Variant by variant: a minibinder for an IS200-like transposase protein

The target is a transposase IS200-like domain-containing protein from Gammaproteobacteria.

Target sequence: MVRYRRDYSPGASYFFTLILLDRQSNYLTKYINHLSNAFRTVRAKANFTTHAIVVLPDHIHCIWQLPFDDSEYSKRIRLIKTYFTQSLLKLNIPLKKNNRGNVNLWQNRFWEHRIRDDGDLQTHVDYIHYNPVKHGYVKSPIEWPYSTIHRFIKNGVIDDTWGASN

Starting binder sequence: MNLNHPLIRYPIALDDVSRLLHHLEKIKEEYPTPEVRRAIREAKKLEREIHRSFRRETDRLYGKRDRQ

Predicted complex (target, then binder):
Amino acid sequence: MVRYRRDYSPGASYFFTLILLDRQSNYLTKYINHLSNAFRTVRAKANFTTHAIVVLPDHIHCIWQLPFDDSEYSKRIRLIKTYFTQSLLKLNIPLKKNNRGNVNLWQNRFWEHRIRDDGDLQTHVDYIHYNPVKHGYVKSPIEWPYSTIHRFIKNGVIDDTWGASN
Amino acid sequence: MNLNHPLIRYPIALDDVSRLLHHLEKIKEEYPTPEVRRAIREAKKLEREIHRSFRRETDRLYGKRDRQ
């Protein structure tokens, strides 16, 4: 099989944005445990490492590192979307359907950016962790629970005042 | 955090256009006119153009640095 991207590697990293269709919804944070389970399920089937992630009510930003010589990020994302949607359906959450009768929870397209160097990585990690402040949900990044910033602080990578005014 | 950084301002713009599309789709649910449908098509075209510009800017800024 010839892959569409020749042997990226080893260990290519990508920044992704996944977005719900309803930009006023809060399903991702309200059902964060089901979302986390969808990520774990897909990771068990098709490994990847999450370097940084933030979950907003209606969208996700994350950075993944894929295994050597593996470029199947689209399949992993599709499965995450599918498992999360199925979890909400099992809870009898009323979800809109399209004209073909399929559940219409997610935007079909996701956005991806291959991380090119350490500066690019740092820039996108900072954007991920600052994103809840940018959107006005909180005044300081540490106030947002659904973020890897707490791990970065615990591991001493940044201090707990990062991204705050003053 | 520099929100005007070249590689951050494009993701911001993509989010803004995505929200514009959401509102246009809500308008279409009540007022499904040809004008609203055209506005949606043009916003989708803009979204793709912003994404292409993001990729071009990434390649311009970092392509050569990866070959060190």
């Amino acid at each position: 099989m010839v892959r569409y991207r020749r042997d990226y590697s080893p260990g290519a990293s990508y920044f992704f944005t996944l977005i719900l269709l309803d930009r006023q919804s809060n399903y991702l944070t309200k059902y964060i445990n089901h979302l986390s389970n969808a990520f774990r399920t897909v990771r068990a089937k098709a490994n990847f490492t999450t370097h940084a992630i933030v979950v907003l009510p209606d969208h996700i930003h994350c950075i993944w590192q894929l295994p050597f010589d593996d470029s199947e990020y689209s399949k992993r994302i599709r499965l995450i979307k599918t498992y999360f949607t199925q979890s909400l359906l099992k809870l009898n959450i009323p979800l809109k359907k399209n004209n073909r009768g399929n559940v219409n929870l997610w935007q079909n397209r996701f956005w991806e950016h291959r991380i090119r160097d350490d500066g690019d990585l740092q820039t996108h990690v900072d954007y991920i962790h600052y994103n809840p402040v940018k959107h006005g949900y909180v005044k300081s990044p540490i106030e947002w629970p659904y973020s890897t910033i707490h791990r970065f602080i615990k591991n001493g990578v940044i201090d707990d005042t990062w991204g705050a005014s003053n | 955090m520099n929100l005007n950084h070249p590689l951050i301002r494009y993701p911001i713009a993509l989010d803004d256009v995505s929200r514009l599309l959401h509102h246009l789709e809500k308008i279409k649910e009540e007022y499904p006119t040809p004008e609203v449908r055209r506005a949606i098509r043009e916003a989708k075209k803009l979204e793709r153009e912003i994404h292409r510009s993001f990729r071009r800017e990434t390649d311009r800024l970092y392509g050569k640095r990866d070959r060190q």

The structures here are predicted and the binding outcomes are computed from them, so neither is measured.

Is alanine in place of the binder's Leu7 a gain, a loss or a wash?

Result: a large predicted loss. Leu7, in the first helix, rests against the target's His124, which alanine hardly reaches. Leucine's fit there seems to matter, and the starting binder remains the best design so far.

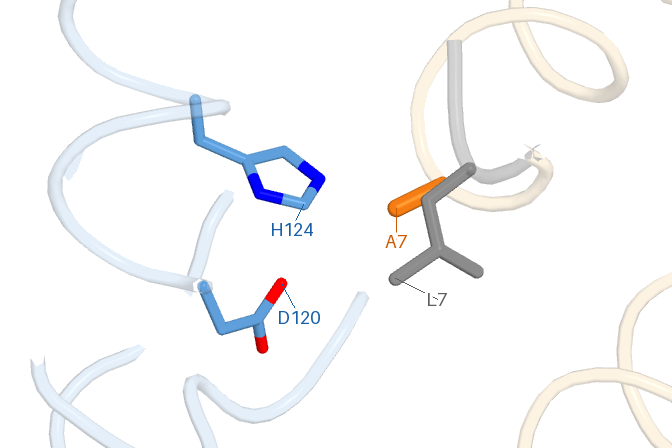
Alanine (orange) in place of Leu7 (gray), with target Asp120 and His124 in blue. Only one of the repeated predictions is pictured each time, with dashes for its possible hydrogen bonds; only those that persist from model to model count as bonds in the text.

Is asparagine in place of Arg55 likely to reinforce the interaction?

Result: no, it is predicted to undermine it. Arg55, in the binder's second helix, forms a salt bridge with target Glu112. The shorter, neutral asparagine only grazes target Tyr4, so the missing charge pair is a plausible cause.

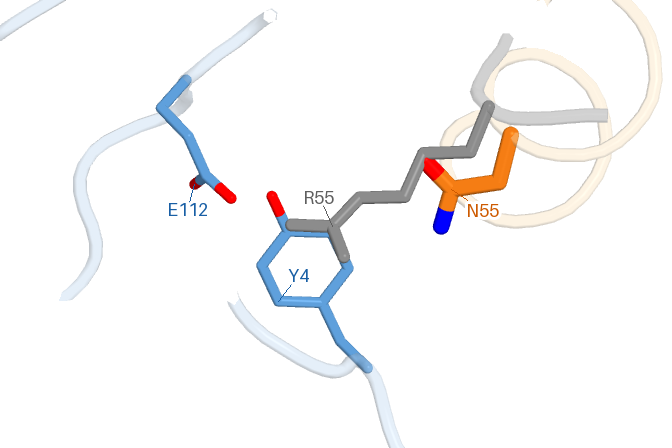
Asparagine in place of Arg55, with target Tyr4 and Glu112.

Does binding go up, go down or stay flat with aspartate in place of Arg55 and serine in place of Arg65?

Result: sharply down in the prediction. The binder has no reliable modelled placement. Aspartate might repel target Glu112, while Arg65, in the binder's tail, has no steady partner to lose, but the two effects cannot be separated.

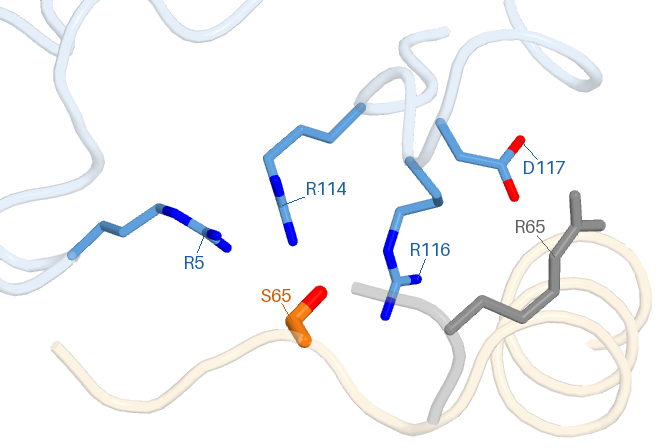
Serine in place of Arg65, overlaid on the earlier pose, with target Arg114, Arg116 and Asp117.

How does tryptophan in place of Asp15 change affinity?

Result: predicted affinity falls steeply. Asp15 ties the first helix to target Arg23 through a salt bridge. A bulky, neutral ring cannot supply that charge, which may be why this variant finds no convincing bound arrangement.

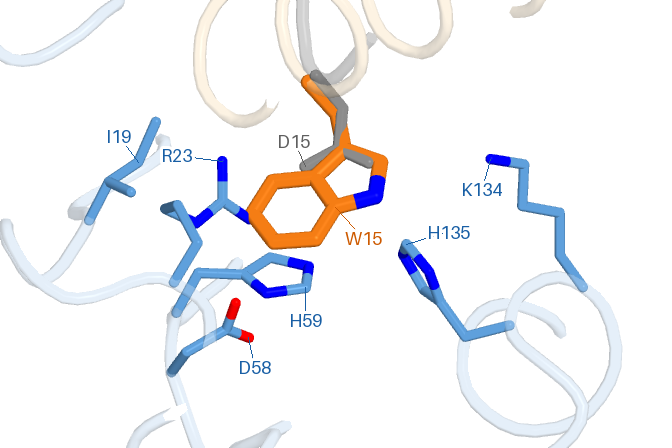
Tryptophan in place of Asp15, overlaid on the earlier pose, with target Arg23, His59 and His135.

A quick check on tryptophan in place of Glu29: gain, loss or wash?

Result: a predicted loss. The first helix gives up a salt bridge to target Lys96, and tryptophan finds no lasting partner. Binder His22 also loses its hydrogen bond to the backbone of target Arg23, and either change could contribute.

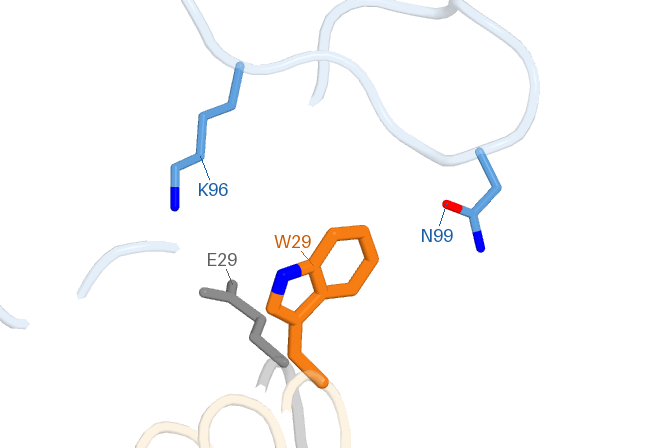
Tryptophan in place of Glu29, with target Lys96 and Asn99.

Are lysine in place of Ile8 and phenylalanine in place of His22 likely to strengthen the interaction?

Result: no, it is predicted to be far weaker. In the first helix, Ile8 lies against target Thr123 and Tyr127, and His22 against target Asp22 and Arg23. Burying a charge at position 8 could be costly, but the variant's placement is too uncertain to implicate either replacement.

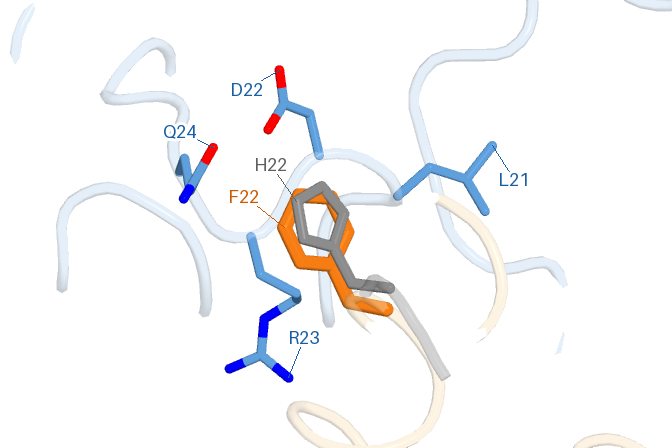
Phenylalanine in place of His22, with target Asp22, Arg23 and Gln24.

Up, down or flat: where does binding go with tyrosine in place of Phe54?

Result: about flat, as modelled. This second-helix ring still meets target His113, and tyrosine adds a hydrogen bond to target His124. That bond may only repay the cost of taking a hydroxyl out of water. Phenylalanine stays.

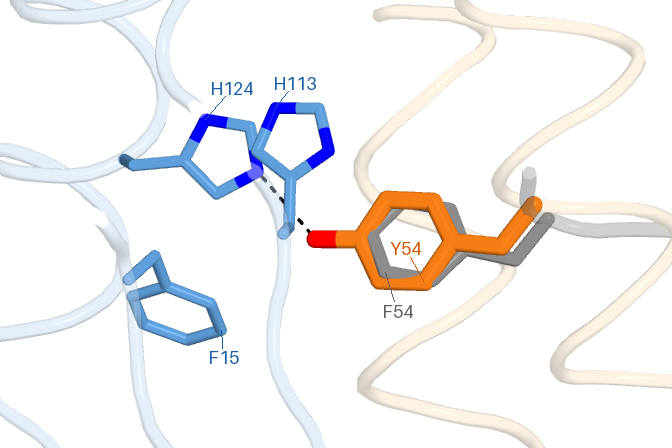
Tyrosine in place of Phe54, with target Phe15, His113 and His124.

What does tryptophan in place of Thr58 do to affinity?

Result: it is expected to lower it greatly. Thr58, in the second helix, sits against target His113 and Arg116 and hydrogen-bonds to the histidine. Tryptophan is probably too large for that space, and no dependable pose emerges.

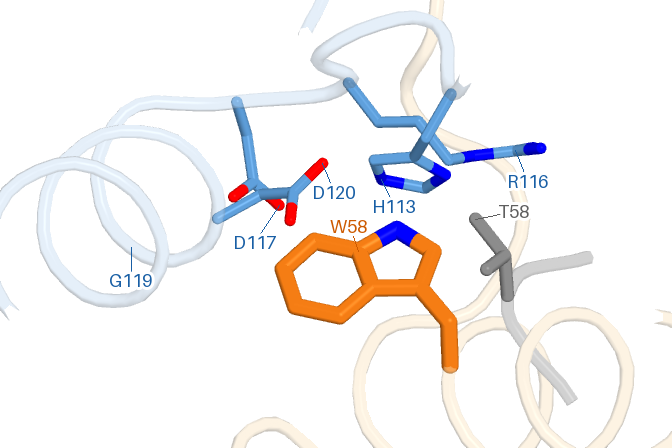
Tryptophan in place of Thr58, with target His113, Arg116 and Asp120.

Do phenylalanine in place of His22 and glutamate in place of Arg65 add up to a gain, a loss or a wash?

Result: a predicted gain. Phe22 gives up histidine's hydrogen bond but covers target Gln24 as well as Asp22 and Arg23. Glu65 forms salt bridges with target Arg114 and Arg116, a patch that should suit an acid despite the target's nearby Asp7. Neither replacement can take sole credit, and both carry forward into the best design so far.

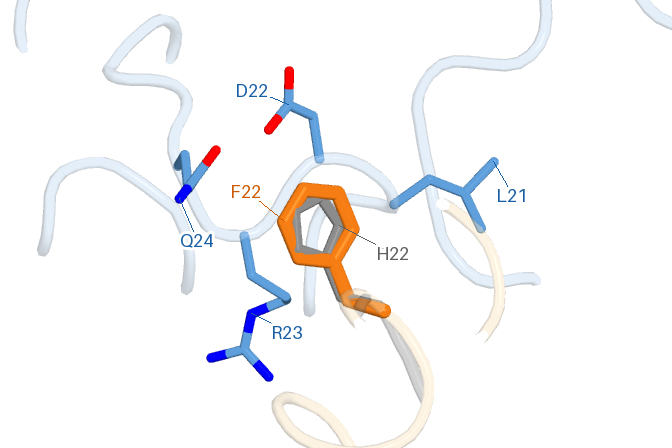
Phenylalanine in place of His22, with target Asp22, Arg23 and Gln24.

Is the interaction likely to be reinforced by histidine in place of Pro11?

Result: yes, it is predicted to be stronger. Proline only brushes target Tyr127, whereas histidine nestles against target Phe15, His124 and Tyr127 and hydrogen-bonds to His124. It seems to fill unused space, and removing proline may also steady the first helix. His11 joins the best design so far.

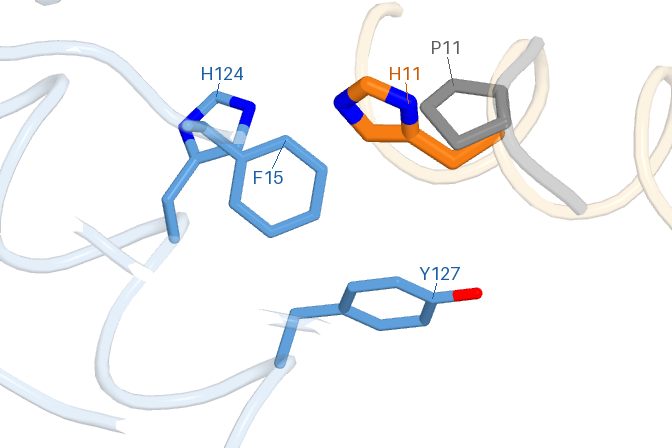
Histidine in place of Pro11, with target Phe15, His124 and Tyr127.

Is binding up, down or flat with tyrosine in place of Leu7?

Result: down, by prediction. Tyrosine keeps the contact with target His124 and also reaches His113 and Asp120. Hydrogen bonds appear elsewhere, but binder Met1, Thr58 and Tyr62 each lose some packing, suggesting that the larger ring disturbs the wider fit.

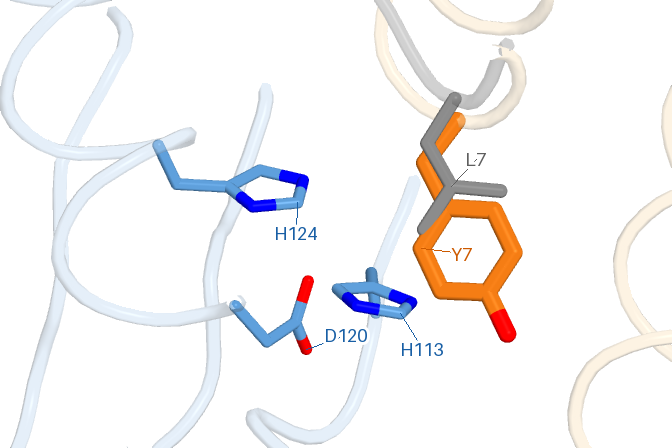
Tyrosine in place of Leu7, with target His113, Asp120 and His124.

How does affinity respond to leucine in place of Ile8 and aspartate in place of Glu47?

Result: computed affinity drops. Leucine preserves the contacts with target Thr123 and Tyr127, while the shorter aspartate, in the second helix, loses touch with target Trp111. That hints at position 47, although neither replacement is tested alone.

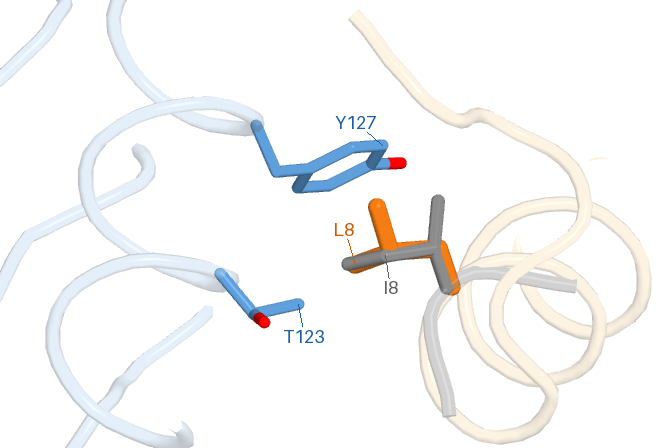
Leucine in place of Ile8, with target Thr123 and Tyr127.

Gain, loss or wash: valine in place of Phe54 with aspartate in place of Glu65?

Result: a modelled loss. Valine scarcely reaches target His113, where phenylalanine rests its ring. Aspartate retains the salt bridge to target Arg114, so the missing ring looks the likelier cause.

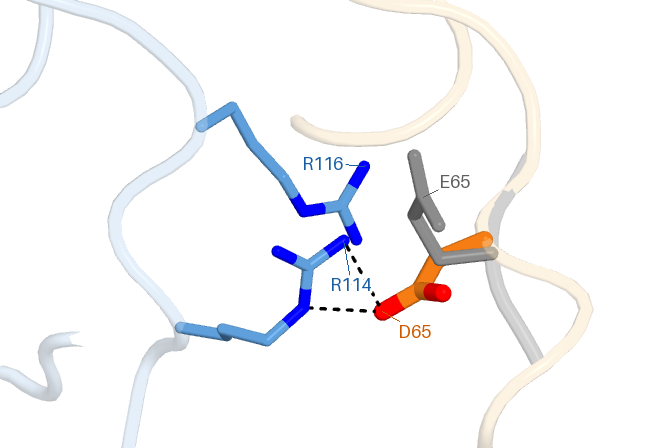
Aspartate in place of Glu65, with target Arg114 and Arg116.

Should tyrosine in place of Phe22 reinforce the interaction?

Result: no, the prediction leaves it much as it is. Tyrosine keeps the ring's contacts, touches target Leu21 and hydrogen-bonds to target Asp22 and Gln24. These additions do not explain the unchanged outcome, and Phe22 stays.

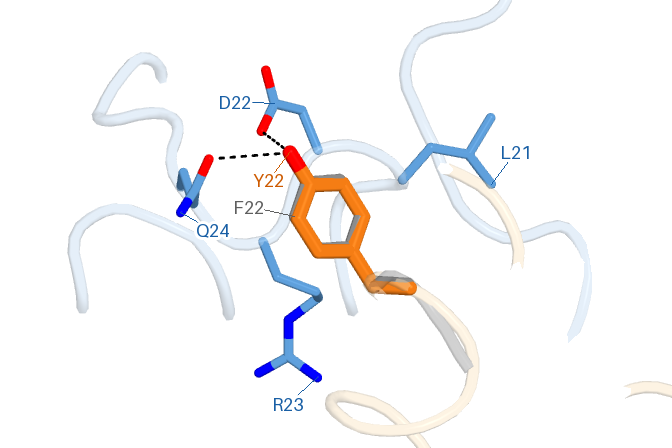
Tyrosine in place of Phe22, with target Leu21, Asp22, Arg23 and Gln24.

Does binding rise, fall or hold with aspartate in place of Ile8 and glutamine in place of Arg19?

Result: predicted binding falls a long way. Position 8 trades its packing against target Thr123 and Tyr127 for a salt bridge to target Lys134, while position 19, in the same helix, loses its bridge to target Asp58. The binder shifts, and its Leu7 leaves target His124. Either replacement could be responsible.

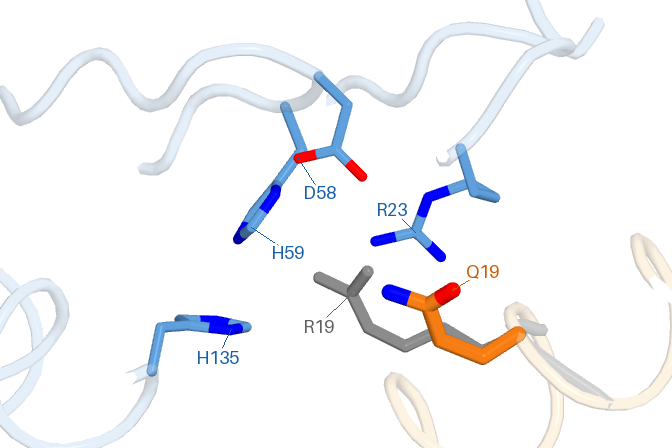
Glutamine in place of Arg19, with target Arg23 and Asp58.

How does histidine in place of Arg67 alter affinity?

Result: expected affinity is about the same. Arg67, in the binder's tail, lies near the like charges of target Arg114 and Arg116, and histidine just skims Arg114. Any repulsion at this tip seems minor, and the replacement is not kept.

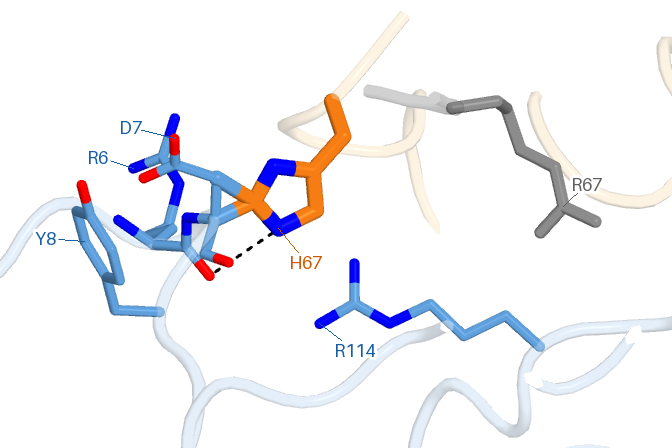
Histidine in place of Arg67, with the old binder overlaid on the new pose, beside target Asp7 and Arg114.

On its own, is aspartate in place of Glu65 a gain, a loss or a wash?

Result: a predicted wash. Both acids pair with target Arg114 and lie against target Arg116, so length appears to matter little. This also points to valine at binder position 54 as the cause of the earlier paired loss. Glu65 stays.

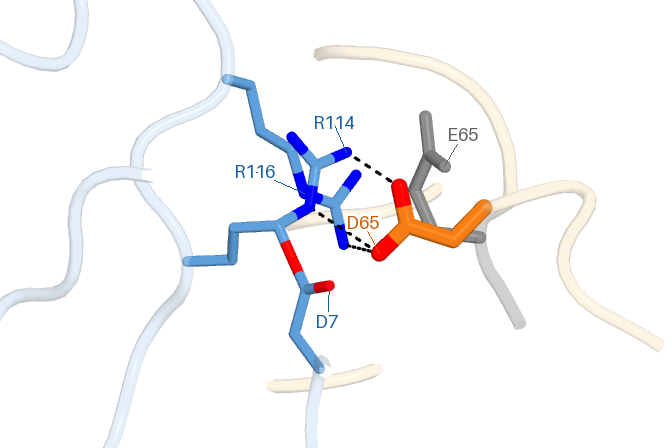
Aspartate in place of Glu65, with target Asp7, Arg114 and Arg116.

Are methionine in place of Leu7 and tryptophan in place of Asp15 likely to reinforce the interaction?

Result: no, they are predicted to undermine it severely. Methionine meets target His113 instead of His124. Tryptophan lies against target Arg23, His59 and His135 without aspartate's salt bridge, and binder Arg19 loses its bridge to target Asp58. The new packing seems a poor substitute, consistent with the result for Trp15 alone.

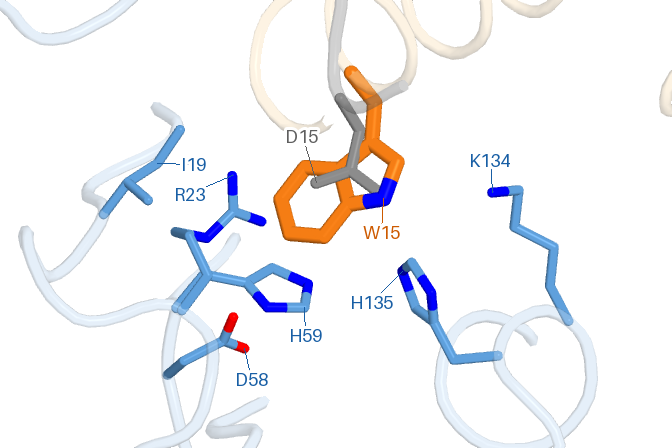
Tryptophan in place of Asp15, with target Arg23, Asp58, His59 and His135.

The best design overall carries histidine in place of Pro11, phenylalanine in place of His22 and glutamate in place of Arg65. It is predicted to bind far better than the start, with a confidently modelled interface.

Final binder sequence: MNLNHPLIRYHIALDDVSRLLFHLEKIKEEYPTPEVRRAIREAKKLEREIHRSFRRETDRLYGKEDRQ

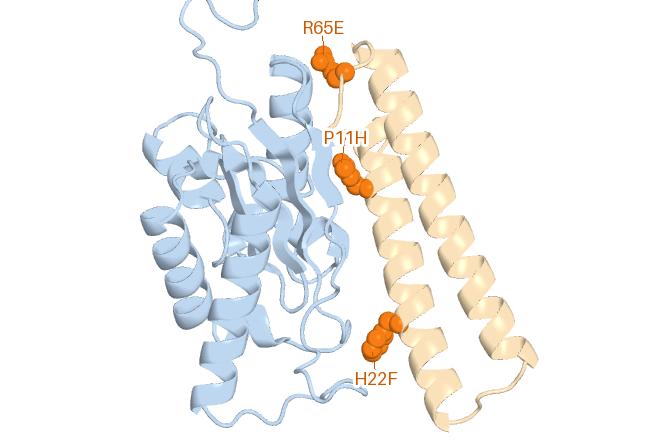
The final complex, with the target pale blue, the binder pale orange and the replaced side chains as orange spheres.

Along the binder's first helix, the predictions favor close-fitting nonpolar side chains: Leu7 against target His124, and Ile8 against target Thr123 and Tyr127. Beside them, histidine at position 11 supplies both packing and a hydrogen bond. Further along, they favor an acid at 15 for target Arg23, arginine at 19 for target Asp58, and phenylalanine or tyrosine at 22.

In the second helix and tail, they favor glutamate's reach at 47 for target Trp111, an aromatic ring at 54 and a compact threonine at 58 for target His113, and either acid at 65 for target Arg114 and Arg116. The evidence at 8, 19 and 47, and for the gain at 22 and 65, comes from paired replacements.

The predictions argue against shrinking or enlarging Leu7, putting tryptophan at 15 or 58, and probably placing a charge at 8. Replacing Glu29 or Arg55 also fares poorly in the starting binder, although their salt bridges do not feature in the final interface. Extra hydrogen bonds alone, as from tyrosine at 22 or 54, bring no clear predicted gain.